Transcription Elongation Factor GreAB and a 66-Residue Minibinder: A Case Study in Interface Replacements

The target is transcription elongation factor GreAB from Imperialibacter.

Target sequence: MNPIITKADHNTIKSLIANLPDHLKTAEIRQLTNELNRARVVANDKIPEDVIRLNSYFEIEEINSKQQINFTVTLPNKANIAEKRVSILSPLGIALIGFRKGMTVQWTLPGGPKKLKILKVEQAIEEAKIQTL

Starting binder: SREEEIRRLLKEVAKERGFSDEEFRIFYYFFRSFLREVEAVKGEATEEDIEEIIELALYMKKIFSN

Modelled complex:
Amino acid sequence: MNPIITKADHNTIKSLIANLPDHLKTAEIRQLTNELNRARVVANDKIPEDVIRLNSYFEIEEINSKQQINFTVTLPNKANIAEKRVSILSPLGIALIGFRKGMTVQWTLPGGPKKLKILKVEQAIEEAKIQTL
Amino acid sequence: SREEEIRRLLKEVAKERGFSDEEFRIFYYFFRSFLREVEAVKGEATEEDIEEIIELALYMKKIFSN
């Protein structure tokens, strides 16, 4: 199952990874890099509205416990833990970027694998959707 | 080392809460992940950053340990 990523997000995330110091390039970051290399890259106006992209709000459910959680995935400099804005470089960002509503993704934690069902995706209302140069 | 000092702090936090070994591994996993993203932005996490990261890692451990 390959993620679907806009050209803009693909370039942005690759640049973020490239700028990380080597000691911060963990196994999870290498996983994200591999997923970006396999991603279906689409034009910015061709991405389905229910795909998690940078600045998407999402709701997920862990399948066994039925516990639901919600976050917004952001660039690292806009992350705010108290407001549930998590970085694209966080474990959740890495697991979910580029997947869409109705999909189930596997996420491996130290206690074993978890399966996360994507229940809802809402795109940010961006005042800057007007392309800036 | 700073890494060893942080690990000792996290073990004390976990001991106060009675974490099993598995719960500690989940807590530590989230802590390291969030620390990485703070360091990617700021270079070095402050003590306030460390406290905030601990709080989020505790929250994530609570969600994913049950």

All structures and binding effects described here were computed; nothing was measured in a laboratory.

1. The first mutant carried three replacements in the starting binder, the first running best: leucine in place of Glu37 on helix 2, and alanine in place of Glu52 and leucine in place of Met60, both on helix 3. Together they were predicted to impair binding, so the starting binder stayed the running best. In it, Glu37 lay against target Ser87 and Ser90, Glu52 only grazed Ile81, and Met60 rested on Phe71. The model gave no trustworthy placement for the three new side chains, so the contacts cannot explain the loss or assign it to one replacement.

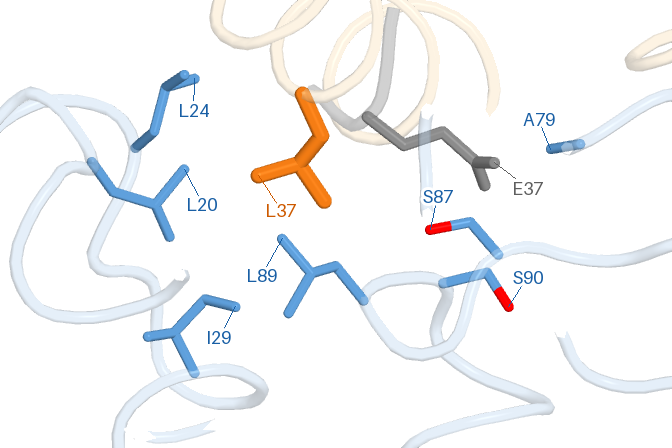
Leucine in place of binder Glu37, with target residues Leu24, Ser87, Leu89 and Ser90 among those drawn; the old side chain is gray, the new one orange and the target's residues blue. Dashes in these pictures mark polar contacts in a single prediction; the discussion ignores those that don't recur across predictions.

2. The next mutant, again built on the starting binder, combined lysine in place of Arg25 (helix 2) with alanine in place of Glu52 and glutamate in place of Tyr59 (both helix 3). It outperformed the running best in silico by a large margin and replaced it. Lys25 kept only a light touch on target Pro110, where Arg25 had made fuller contact. Ala52 sat near Ile81 and Ala82. Glu59 lay against Ile69 and formed a salt bridge with Lys84, whereas Tyr59 had merely brushed Phe71 and Lys84. Alanine plausibly suits those nonpolar neighbors better than a charged glutamate does, but with three replacements made at once, none can be credited alone.

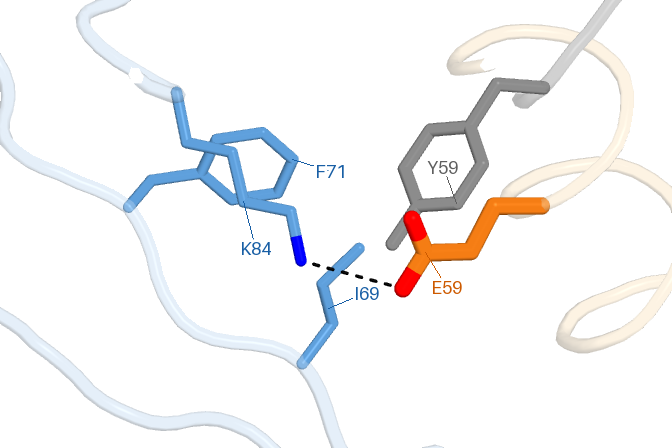
Glutamate in place of binder Tyr59, near target residues Ile69, Phe71 and Lys84.

3. Tyrosine in place of Ala40, on helix 2, was the sole replacement in this mutant. Predicted binding was plainly stronger, and the tyrosine was carried forward. Ala40 had made no steady contact with the target. Tyr40 reached Leu16, Leu20, Pro21, Leu24, Pro76 and Leu89, a largely nonpolar group. The likely reason is size: a large aromatic side chain can cover a greasy surface that alanine's single methyl group cannot reach.

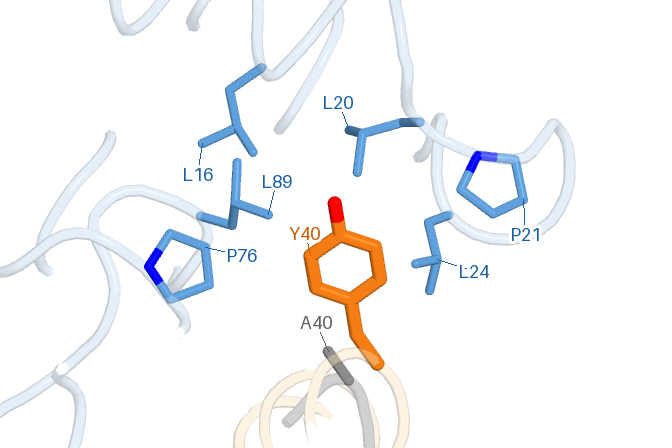
Tyrosine in place of binder Ala40, among target residues Leu16, Leu20, Pro21, Leu24, Pro76 and Leu89.

4. On helix 3, valine in place of Leu56 was computed to be unfavorable, and the running best was kept. Both side chains touched the same target residues, Phe71, Ile81 and Lys84, but the binder's pose shifted. Phe30 lost Leu109 and gained Leu92, while Ser33 lost its contact with Pro91 and Glu37 its contact with Ser87. Valine is the smaller side chain, so it may have filled the space less well, though its own list of contacts does not show this.

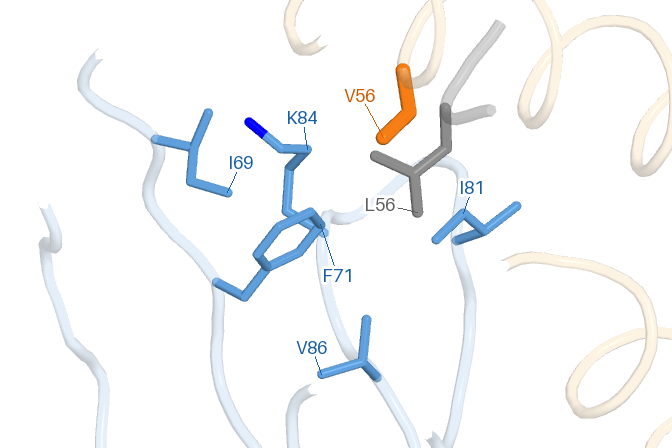
Valine in place of binder Leu56, with target residues Phe71, Ile81 and Lys84 among those drawn.

5. Leucine in place of Glu37, on helix 2, was now tried alone on the running best. This replacement was predicted to improve binding, and it was retained. Glu37 had rested on target Ser87 and Ser90, with its side chain hydrogen-bonded to the backbone of Ser90. Leu37 gave up that bond and lay against Leu89 and Ser90. A nonpolar side chain probably suits Leu89 better than a charged one. The same replacement had been part of the first, unfavorable mutant, but there it came with two others and on a different background.

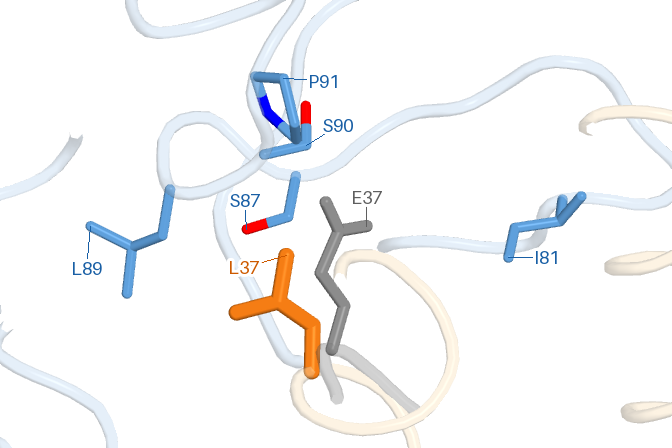
Leucine in place of binder Glu37, with target residues Ser87, Leu89, Ser90 and Pro91 among those drawn.

6. Near the start of helix 2, lysine in place of Glu22 reversed a charge. Predicted binding was much weaker, and the replacement was dropped. Glu22 had made only slight contact with target Gly111, and Lys22 made none that was steady. The larger change lay elsewhere: binder Tyr29 lost Pro91 and Pro110. That loss fits the poorer prediction, but the contacts do not show why a change at position 22 should cause it.

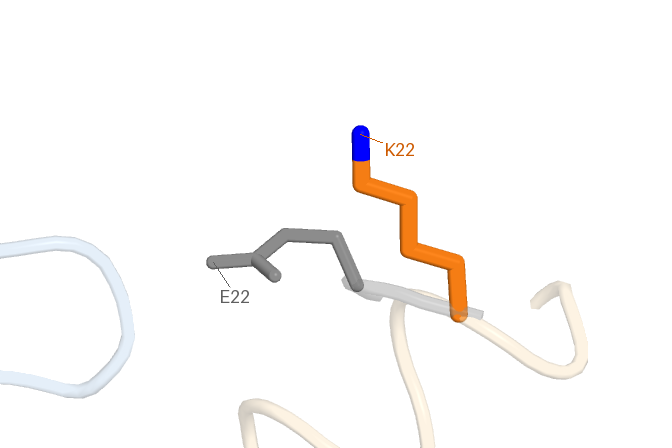
Lysine in place of binder Glu22, with the old binder laid onto the new pose; no target residue is close enough to be drawn.

7. Tyrosine in place of Phe64, near the end of helix 3, underperformed the running best in silico and was not kept. Phe64 had been surrounded by target residues Glu62, Trp107, Leu109, Lys114 and Leu116. Tyr64 kept Leu109 and Lys114 and gained Gly111, but lost the other three. The hydrogen bond from the binder's backbone at this position to Lys114 survived, so its loss cannot be the cause. The added polar hydroxyl was probably a poor fit in mainly nonpolar surroundings.

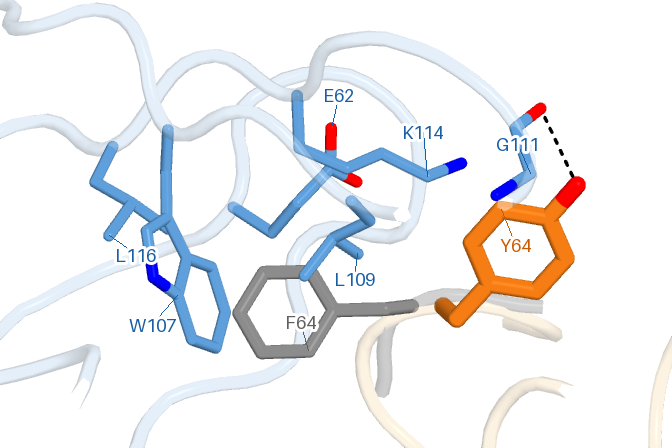
Tyrosine in place of binder Phe64, near target residues Glu62, Trp107, Leu109, Gly111, Lys114 and Leu116.

8. Three replacements on helix 2 came together in this mutant: glutamine in place of Glu22, tyrosine in place of Phe34 and phenylalanine in place of Tyr40. The combination was computed to be strongly unfavorable, and the running best stood. Gln22 lost the faint contact with target Gly111. Tyr34 kept Ile81 and Ser90 but lost Val86, while Phe40 kept Leu20, Pro21 and Leu24 and added Asn19. Binder Ile53 also came away from Ile81. A polar hydroxyl at position 34 may have fitted poorly beside nonpolar Val86, but this mutant cannot say how much each replacement cost.

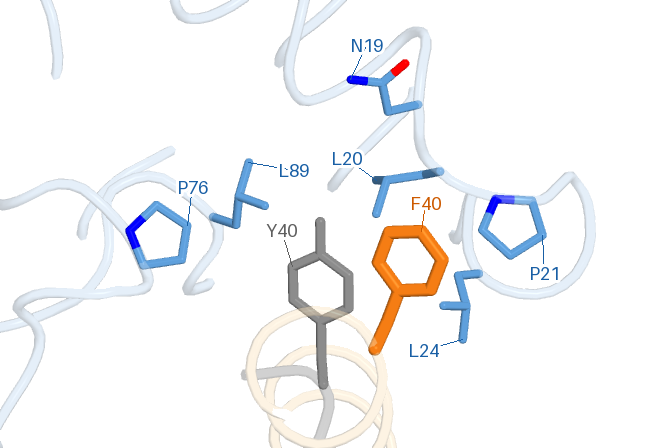
Phenylalanine in place of binder Tyr40, with target residues Asn19, Leu20, Pro21 and Leu24 among those drawn.

9. Methionine in place of Arg36, on helix 2, left predicted binding about the same, and the running best was unchanged. Both side chains lay against target Leu24. Each is long enough to reach that leucine, which suggests that the arginine's charge was contributing little here.

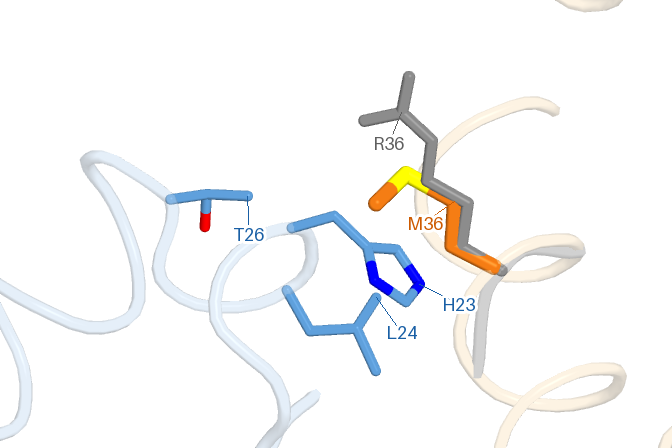
Methionine in place of binder Arg36, near target residues His23, Leu24 and Thr26.

10. Another triple mutant changed helix 3, with glutamine in place of Glu51, lysine in place of Glu59 and leucine in place of Met60. It was predicted to bind about as well as the running best, which was retained. Position 51 made no steady contact before or after. Lys59 still lay against target Ile69, but the salt bridge with Lys84 gave way to two like charges close together. Leu60 had only light contact with Ile69 and Leu92, where Met60 had rested on Ile69 and Phe71. Gains and losses may have offset one another, but the combination does not separate them.

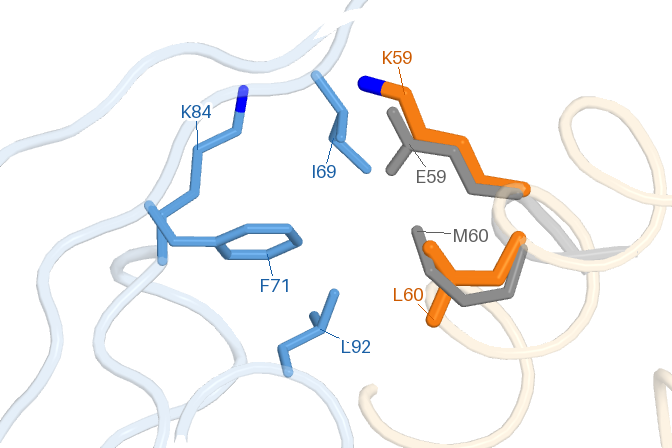
Lysine in place of binder Glu59 and leucine in place of binder Met60, near target residues Ile69, Phe71, Lys84 and Leu92.

11. Glutamine in place of Glu59, on helix 3, was tested alone. It was computed to be favorable, and Gln59 entered the running best. Glu59 had touched target Ile69 and formed a salt bridge with Lys84; Gln59 kept the first contact and gave up the second. The salt bridge was therefore not needed for strong predicted binding. A neutral side chain may simply pay less than a charged one for being buried beside Ile69.

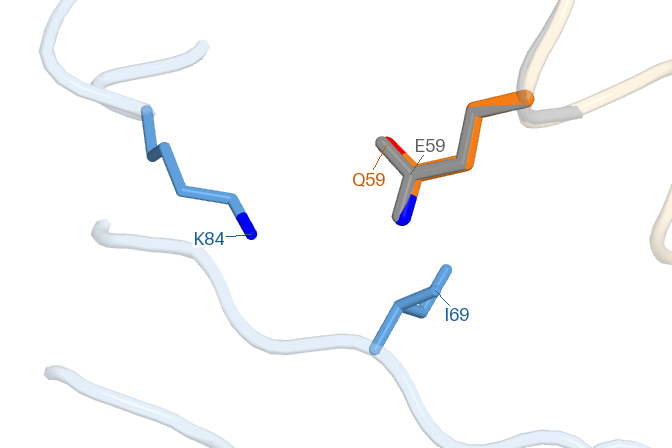
Glutamine in place of binder Glu59, near target residues Ile69 and Lys84.

12. At the binder's final residue, in a loop, glutamine in place of Asn66 made no clear difference to predicted binding, and Asn66 was kept. It had only grazed target Ser65, and Gln66 made no steady contact. With so little interaction to begin with, a small effect is unsurprising.

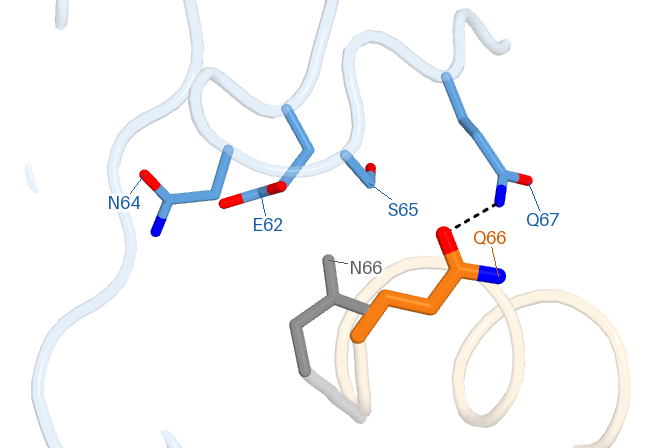
Glutamine in place of binder Asn66, near target residues Glu62, Asn64, Ser65 and Gln67.

13. Alanine in place of Ser33, on helix 2, performed about as well in silico as the running best, which stayed as it was. Both side chains lay against target Pro91. They are similar in size, and the serine's hydroxyl had no listed hydrogen bond to lose.

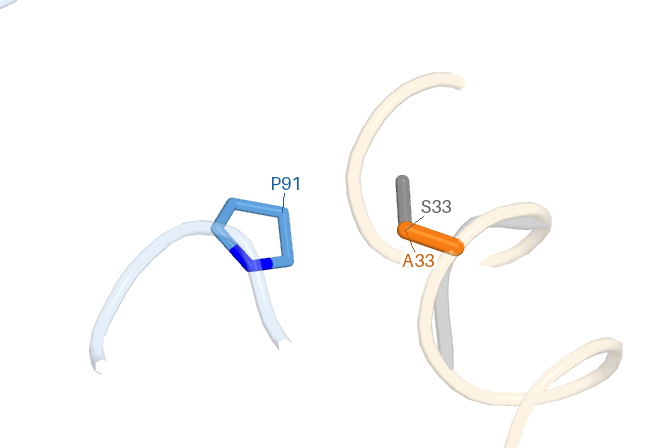
Alanine in place of binder Ser33, near target residue Pro91.

14. On helix 1, glutamate in place of Arg8 reversed a charge. Predicted binding was essentially unchanged, and Arg8 was retained. Neither side chain made steady contact with the target, which probably explains why even a change of charge mattered so little.

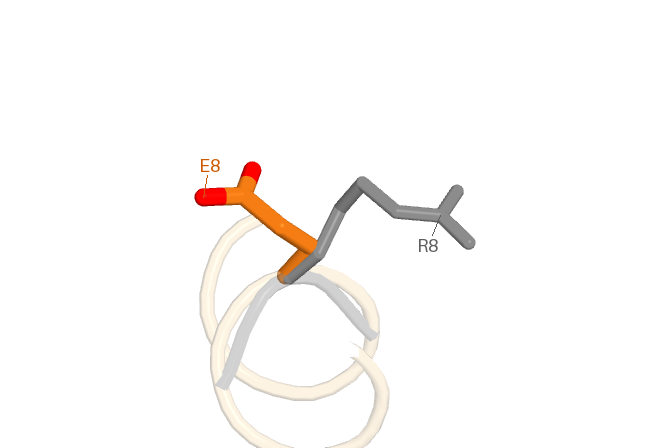
Glutamate in place of binder Arg8; no target residue is close enough to be drawn.

15. Leucine in place of Met60, on helix 3, was now examined alone. It was predicted to impair binding severely, and Met60 was kept. Met60 had rested on target Ile69 and Phe71; Leu60 touched Trp107 instead. Binder Tyr29 also lost Pro91, Leu109 and Pro110. Methionine's longer side chain may be what reaches Ile69 and Phe71. The cost depends on context, however, because the same replacement had been tolerated alongside Gln51 and Lys59.

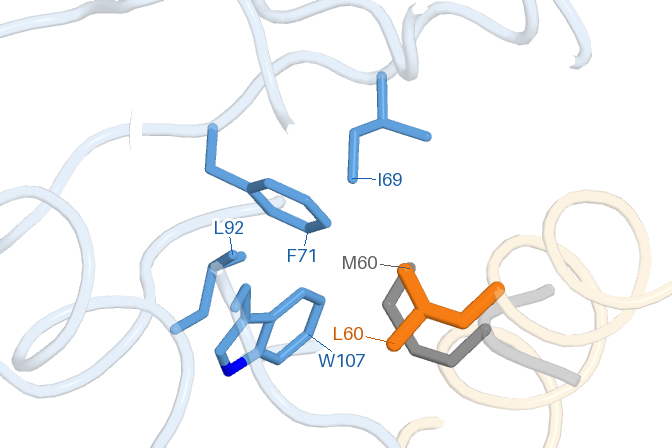
Leucine in place of binder Met60, near target residues Ile69, Phe71, Leu92 and Trp107.

16. Leucine in place of Phe30, in the middle of helix 2, gave weaker predicted binding, and the running best held. Phe30 had lain against target Trp107 and Leu109, but Leu30 kept only Trp107. Binder Met60 moved as well, exchanging Ile69 and Phe71 for Leu92 and Trp107. Leucine is smaller and lacks an aromatic ring, so it probably covered this nonpolar patch less fully.

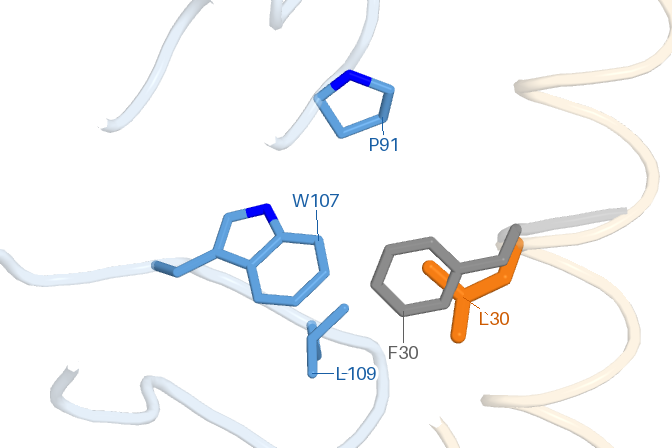
Leucine in place of binder Phe30, near target residues Pro91, Trp107 and Leu109.

17. Phenylalanine in place of Tyr40, on helix 2, removed a single hydroxyl group. The mutant underperformed the running best in silico, and Tyr40 was retained. Both side chains touched target Leu20, Pro21 and Leu24, so the listed contacts do not explain the loss. The hydroxyl seems to matter, in a way they do not reveal.

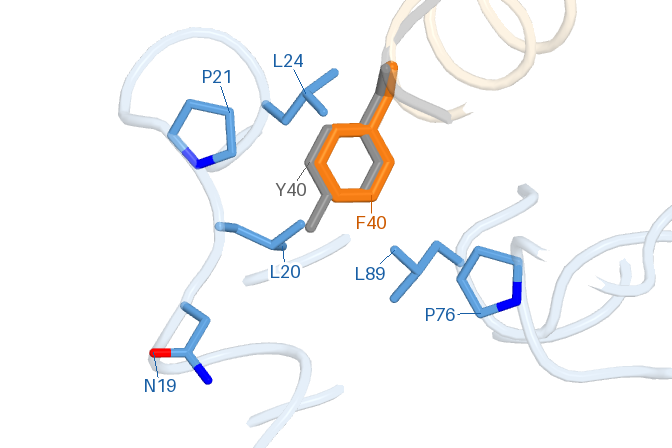
Phenylalanine in place of binder Tyr40, with target residues Asn19, Leu20, Pro21 and Leu24 among those drawn.

The overall best was the running best formed when Gln59 was adopted. It differed from the starting binder by Lys25, Leu37, Tyr40, Ala52 and Gln59, and its predicted binding was far stronger.

Final binder: SREEEIRRLLKEVAKERGFSDEEFKIFYYFFRSFLRLVEYVKGEATEEDIEAIIELALQMKKIFSN

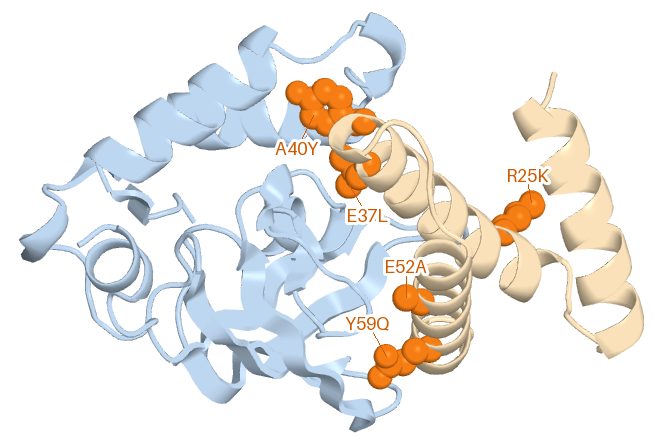
The whole final complex, with the target pale blue, the binder pale orange and the side chains that differ from the start shown as orange spheres.

For this target, the predictions favor a largely nonpolar face built from binder helices 2 and 3. On helix 2, position 40 calls for tyrosine: alanine was too small, and phenylalanine fell short despite similar contacts. Position 37 favored leucine over glutamate beside target Leu89. Position 30 favored phenylalanine over leucine against Trp107 and Leu109.

On helix 3, the predictions favor phenylalanine at 64, leucine at 56 and methionine at 60, although leucine at 60 was tolerated in one combination. At position 59, neutral glutamine was preferred to glutamate, even at the cost of a salt bridge with target Lys84. Alanine at 52 and lysine at 25 belonged to a successful combination, but their separate value is unknown.

The predictions advise against trimming the large nonpolar side chains that fill this interface, or adding a hydroxyl at position 64. Tyrosine at 34 is doubtful, having been tried only in a poor combination. Glu22 deserves caution: it touched little, yet lysine there was strongly unfavorable. Positions 8, 33, 36 and 66 tolerated the single replacements tried, so they appear to offer more freedom.